A histidine in a loop near one end of the target chain is the most distinctive residue of this site, with a ring that can both pack against side chains and form hydrogen bonds. The target is ammonia monooxygenase from Chromatiaceae, possibly a single domain of it, and the binder is a 124-residue nanobody. All structures here are model-generated, and binding effects are predicted by scoring those interfaces rather than measured.

Target sequence: MGSSVIATCSACGYQSEPLMIGGGMADFHALCAFPAYCAKGNHLLTINLFDDPCRCRTHRAVALPYNDPALVGEAGRNIVVSWNFDNRTAILTDGRYFCPACHQNTLSFADYGLMWD

Starting nanobody: QVQLQESGGGLVQAGGSLKLSCTASGLVSSIKTMGWFRQIARKKREFVASIILIDDVTNYLDSVKGRFIISRDDAKNTLYLQMNSLKPEDTAVYYCAASPRIGKLKEEKDYDYWGQGTQVTVSS

Structure prediction before any mutation:
């Protein structure tokens, strides 16, 4: 069962669609969905962390997963999501992240509450 | 381990122009954002301009917008600040700064690496 988050920017009001996180029961060996930033397209998207490198298919460019230190402005104290997969762990915290709309480190992730397969 | 070296400071008359340079060396591939700060007298360093290296998005202090232009040359690992229409209140020590984070970074604490500074003096 995968989970979901929503990203909101406290400075500019940007809000994402619900973002699918992790992997479904059938796909957990091959899929870990996670938010990423595509600089070429200047947008937030969902990618698969099993890909190396992660790519934005629309812009055919490398995308940075949001746990990349380059996108973390301030580390949070609490975990919002944590996914263990293939001897790795993907984490988003309640810290401050890079906002694709205003380019300030004012984006936050919150649990959306939707589960998915 | 990033080292930053500024150059191009000096004395200029009000209304004049000056172009500052900052050459980066060391682990330059780790740098995602670069910027310029200035320090007047013994005050806290003031943000002047920044540029995000992956997409060239810039940010400026309001009082320098339209007068200062930040730019870069990736081949030379060099950051520039073109300063036009200089005023006496632009007199300061100018510092180059670099950060491994992406964003419009305006605070001293956002930048990990700093140059030694170059003096700019604008006479009336």
């Amino acid at each position: 069962m995968g989970s979901s988050v929503i990203a909101t920017c406290s400075a500019c009001g940007y809000q994402s669609e619900p973002l699918m996180i992790g992997g479904g029961m059938a796909d957990f060996h091959a899929l870990c969905a996670f938010p990423a930033y595509c600089a070429k397209g200047n947008h937030l998207l969902t990618i698969n962390l099993f890909d190396d490198p992660c790519r934005c298919r629309t812009h055919r460019a490398v995308a940075l997963p949001y746990n990349d230190p380059a996108l973390v402005g301030e580390a949070g104290r609490n975990i919002v999501v944590s996914w263990n997969f293939d001897n790795r762990t993907a984490i988003l915290t309640d810290g401050r992240y890079f906002c694709p709309a205003c380019h300030q480190n004012t984006l936050s992730f919150a649990d959306y509450g939707l589960m998915w397969d | 381990q990033v080292q930053l070296q500024e150059s191009g400071g000096g004395l200029v008359q009000a209304g004049g122009s000056l172009k500052l340079s900052c050459t980066a060396s060391g682990l330059v591939s780790s740098i995602k954002t670069m910027g310029w700060f200035r320090q007047i007298a013994r005050k806290k360093r003031e943000f002047v301009a920044s540029i995000i290296l992956i997409d060239d998005v810039t940010n400026y202090l309001d009082s320098v917008k339209g007068r200062f232009i930040i730019s870069r040359d990736d081949a030379k690992n060099t950051l520039y600040l073109q300063m036009n229409s200089l005023k006496p209140e632009d007199t300061a020590v100018y510092y180059c700064a670099a950060s491994p984070r992406i964003g419009k970074l305006k605070e001293e604490k956002d930048y990990d690496y700093w140059g030694q500074g170059t003096q700019v003096t604008v006479s009336s």

Numbering runs sequentially along each chain, without an antibody scheme. The histidine is target H103. Binder I52 and V57 in CDR2 rest against it, as does K104 in CDR3, which also pairs with its backbone. Binder I54 meets target A39, while binder I102 contacts target A70 and F98. Each round mutates the incumbent, the best design so far.

Round 1 changes I to F at position 54 in CDR2, and the design ranks lower. The isoleucine sits against target A39, whereas the phenylalanine variant cannot be placed reliably. A rigid ring may be too bulky here. I54 stays.

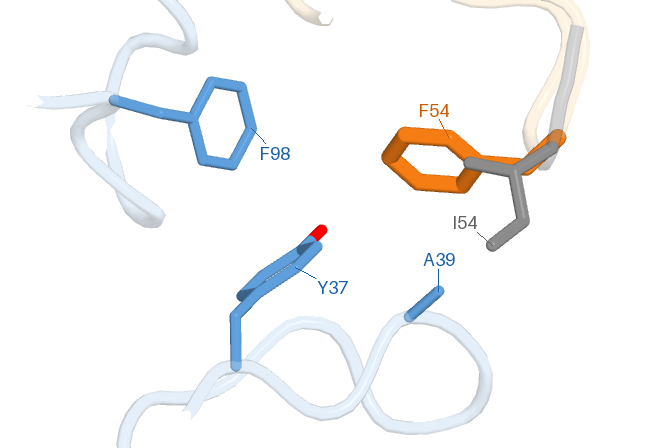
I to F at position 54 near target Y37, A39 and F98, with the old side chain gray, the new one orange and target residues blue. Dashes in these pictures mark polar contacts in a single prediction; the text follows the consensus of the predictions, so the two can differ.

In round 2, I to L at position 102 in CDR3 raises predicted affinity. Leucine keeps the backbone hydrogen bond to target A70 and the packing on F98. It trades packing on A70 for Y37, a strand residue, and gains a backbone hydrogen bond to target N105. Moving the branch away from the backbone probably helps it reach both aromatic rings. This becomes the incumbent.

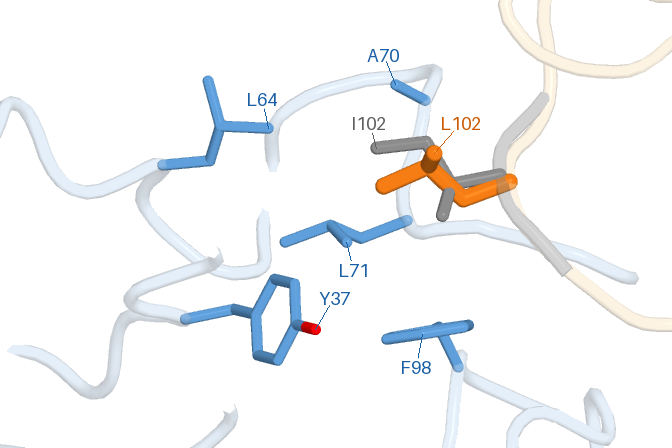
I to L at position 102, with target Y37, A70 and F98.

Round 3 combines D to Y at position 55 in CDR2 with L to Y at position 105 in CDR3, and scores far below the incumbent. Binder D55 only grazes target Y37 and H103, and binder L105 grazes target N105. With both tyrosines, no dependable pose emerges. Either ring could crowd the interface, and both are dropped.

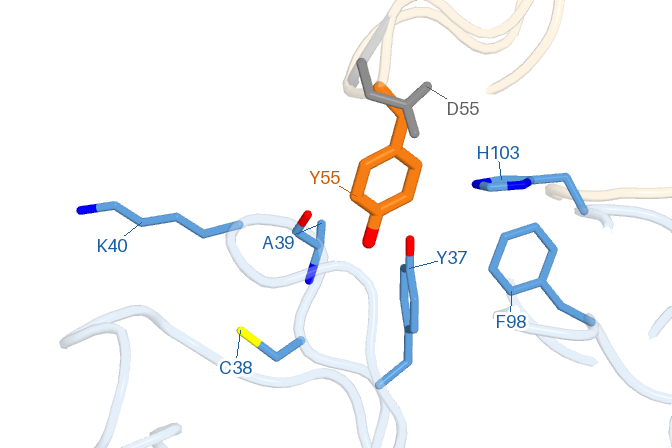
D to Y at position 55, overlaid on the earlier pose near target Y37, A39 and H103.

Round 4 pairs V to W at position 57 with P to V at position 100. Predicted affinity falls. Binder V57 packs against target H103 and P100 brushes target A70, but the variant's placement is uncertain. Tryptophan may be too large, or losing proline may loosen CDR3. Neither is kept.

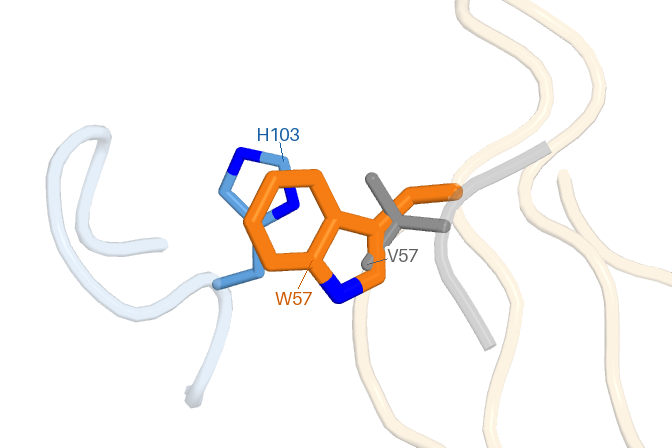
V to W at position 57, beside target H103.

The mutation in round 5, I to S at position 52, is predicted to be damaging. Isoleucine lies against target H103, while serine holds no steady contact. The small polar side chain presumably leaves that surface uncovered, so I52 remains.

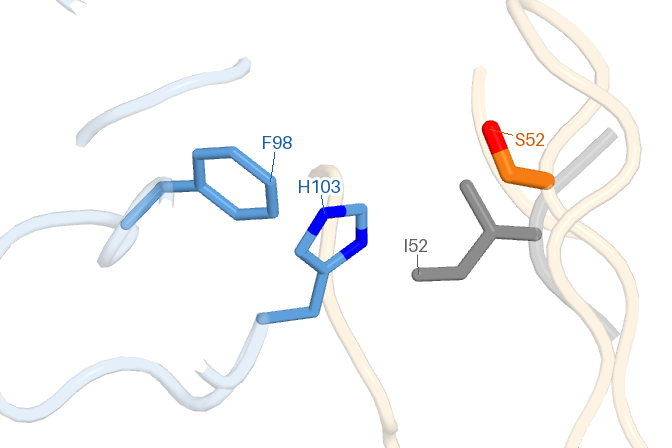
I to S at position 52, with target F98 and H103.

With L to T at position 102 in round 6, predicted affinity falls sharply. Leucine bridges target Y37 and F98, whereas the threonine variant has no convincing pose. Threonine is shorter, more polar and, like isoleucine, branched at the beta carbon, so it probably fits those rings poorly. Leucine stays.

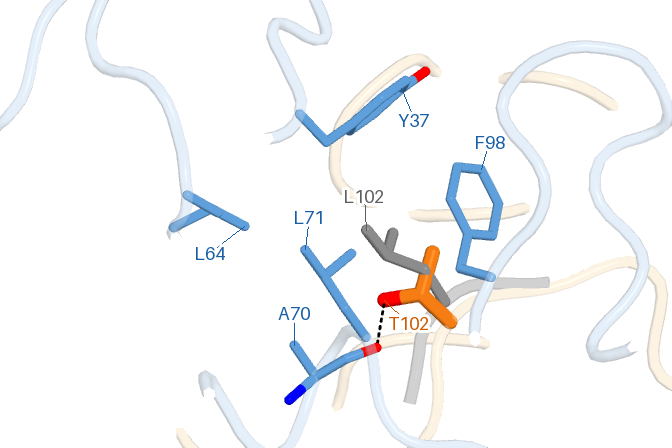
L to T at position 102, among target Y37, A70 and F98.

Round 7 introduces R to V at position 101 and L to M at position 102, and the pair scores above the incumbent. Binder R101 leans on target G73, while valine lightly touches target P69, A70, V72, G73 and N105. Methionine, flexible and hydrophobic, preserves leucine's packing and backbone hydrogen bonds. This round cannot divide the credit, and both mutations carry forward.

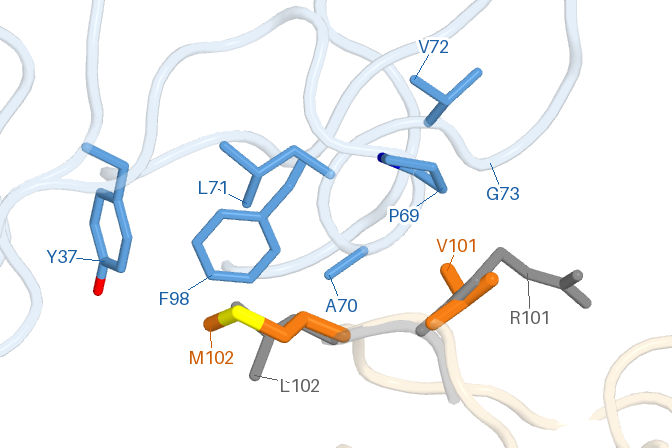
R to V at position 101 and L to M at position 102, with target Y37, A70, G73 and F98.

Round 8 tests V to R at position 101 alone, which ranks lower. Arginine forms a hydrogen bond to the backbone of target G73 in place of valine's scattered light contacts. Valine therefore contributes in its own right and is retained, perhaps because a compact nonpolar group suits this largely nonpolar patch.

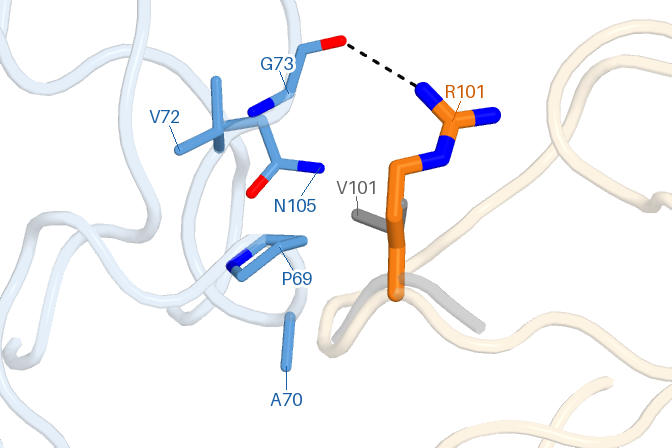
V to R at position 101, near target P69, V72 and G73.

In round 9, D to T at position 55 is predicted to be advantageous. In the incumbent, the aspartate now hydrogen-bonds to target H103. Threonine gives that up for glancing contact with target Y37 and A39, and binder I52 also leaves H103. These contacts do not explain the gain, though a neutral group may be easier to shield from water. T55 joins the incumbent.

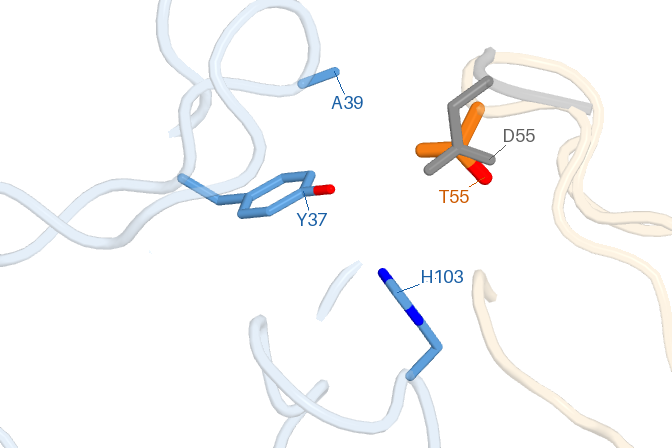
D to T at position 55, with target Y37, A39 and H103.

Round 10 makes I to Y at position 31 in CDR1 and M to L at position 102. The design ranks much lower. Neither residue at 31 engages the target steadily. Leucine keeps the backbone bonds and target F98 but contacts L71 instead of Y37, and binder K104 loses target Q104. These shifts may matter, but leucine alone cannot be blamed. Both mutations are discarded.

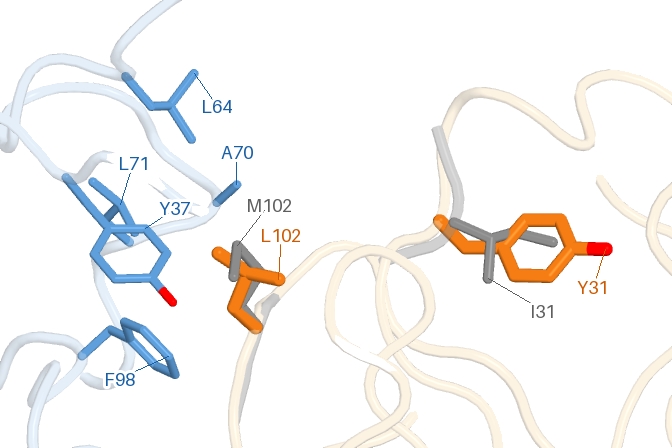
M to L at position 102 and I to Y at position 31, with target Y37, L71 and F98.

For K to L at position 104 in round 11, predicted affinity is lower. Both side chains pack on target H103, and the backbone bond survives, but only lysine also reaches target Q104. Its greater length likely matters, and it stays.

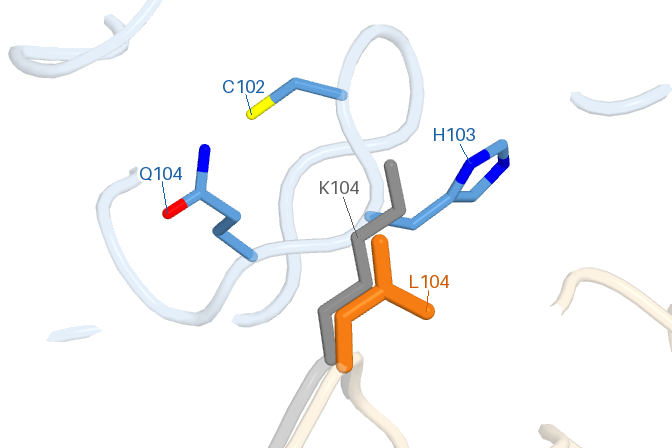
K to L at position 104, beside target H103 and Q104.

Round 12 couples I to Y at position 31 with V to R at position 101, and scores below the incumbent. Position 31 again finds no lasting partner. Arginine skims target P69, A70 and V72 but misses G73 and N105, which valine touches. The result agrees with round 8, and the incumbent stands.

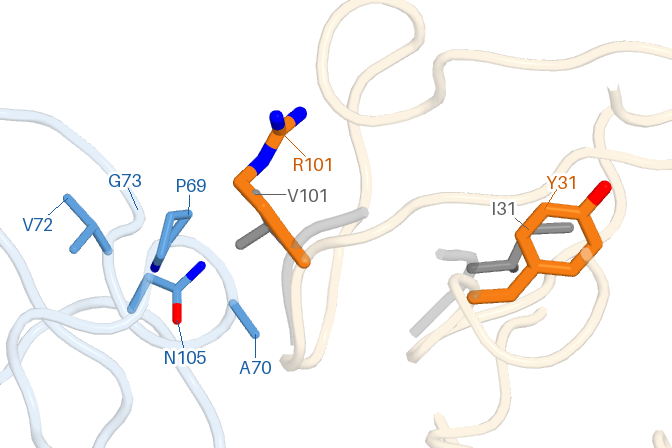
V to R at position 101 and I to Y at position 31, with target P69, A70 and V72.

Round 13 brings M to I at position 102 and L to F at position 105. Predicted affinity drops steeply. Methionine's hold on target Y37 and F98 and leucine's faint touch on target N105 give way to an unresolved pose. Beta branching at 102 or a ring at 105 could be responsible, and neither is adopted.

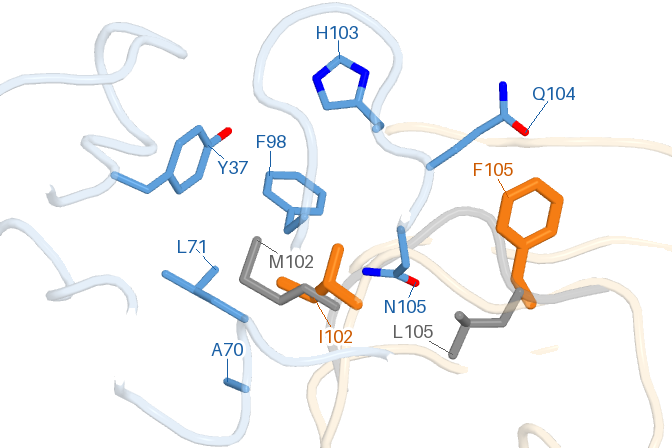
M to I at position 102 and L to F at position 105, overlaid on the earlier pose near target Y37, F98 and N105.

Round 14 joins I to Y at position 31 with K to F at position 32, and predicted affinity rises. Tyrosine now packs against target L64, where isoleucine has no steady contact. Binder K32 rests on target A70, but phenylalanine makes no persistent contact. Since Y31 lacks a partner in rounds 10 and 12, the change at 32 may reposition CDR1. The pair carries forward together.

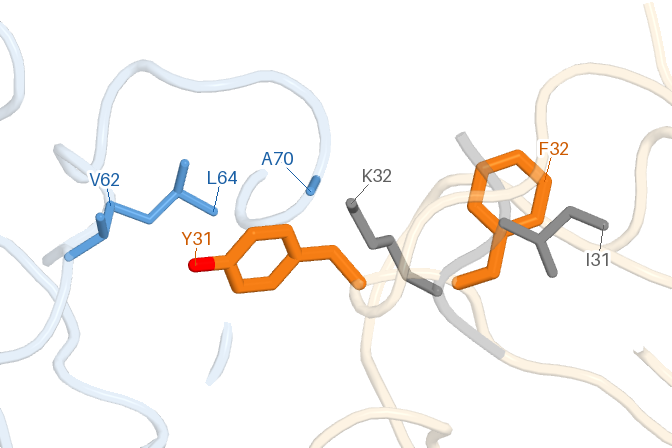
I to Y at position 31 and K to F at position 32, with the old binder overlaid on the new pose near target L64 and A70.

Round 15 tries Y to T at position 31 and V to S at position 101, which together score far below the incumbent. Threonine contacts target A70 instead of L64, and serine loses valine's light touches on target G73 and N105. Both mutations remove nonpolar surface, a plausible cost, and both are rejected.

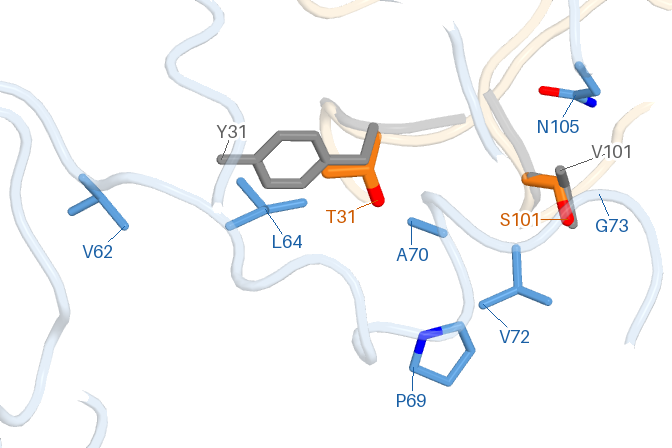
Y to T at position 31 and V to S at position 101, with target L64, A70 and G73.

In round 16, M to I at position 102 accompanies K to R at position 104, and predicted affinity is much lower. The old residues span target Y37, F98, H103 and Q104, while the variant yields no trustworthy pose. Isoleucine is shared with round 13, which suggests a poor fit, but arginine's role is not separable. Neither is kept.

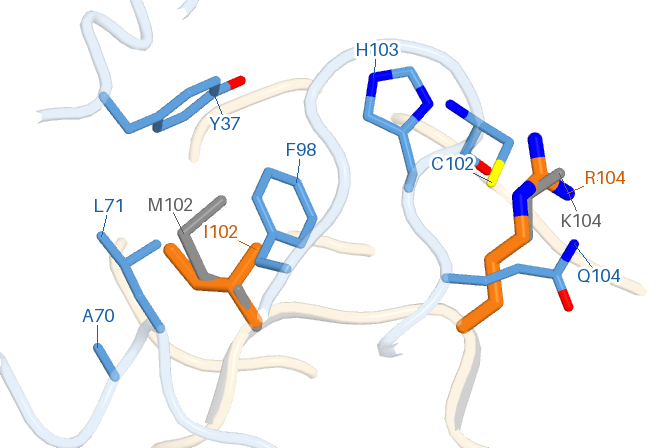
M to I at position 102 and K to R at position 104, overlaid on the earlier pose near target Y37, F98 and H103.

The best design is the incumbent from round 14, carrying Y31, F32, T55, V101 and M102. It ranks far higher than the start, and its modelled interface is confident.

Final nanobody: QVQLQESGGGLVQAGGSLKLSCTASGLVSSYFTMGWFRQIARKKREFVASIILITDVTNYLDSVKGRFIISRDDAKNTLYLQMNSLKPEDTAVYYCAASPVMGKLKEEKDYDYWGQGTQVTVSS

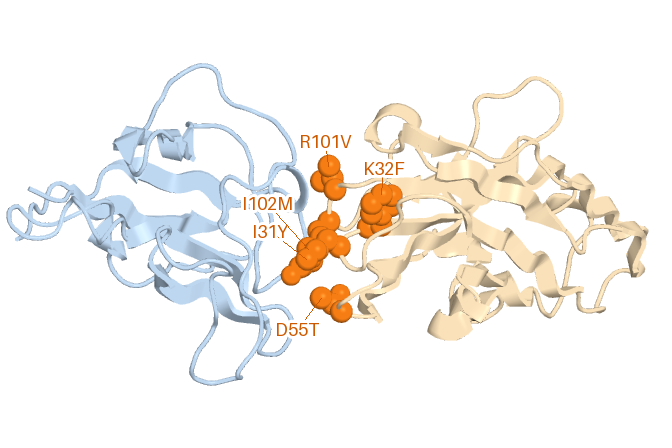
The final complex, with the target pale blue, the binder pale orange and side chains that differ from the start as orange spheres.

For this target, the predictions favor hydrophobic packing around a CDR3 held by backbone hydrogen bonds to target A70, H103 and N105. Binder position 102 is central and suits a nonpolar side chain without beta branching, here methionine, against target Y37 and F98. Position 104 favors lysine, reaching target H103 and Q104, and position 101 favors valine over arginine. In CDR2, aliphatic residues carry the contacts: I52, now on target F98, I54 on A39 and V57 on H103, with threonine preferred to aspartate at 55. In CDR1, Y31 reaches target L64 when accompanied by F32.

The predictions disfavor serine at binder position 52, phenylalanine at 54, threonine at 102 and leucine at 104. Aromatic residues at 55, 57 and 105 also warrant caution, although they are tested only in combinations.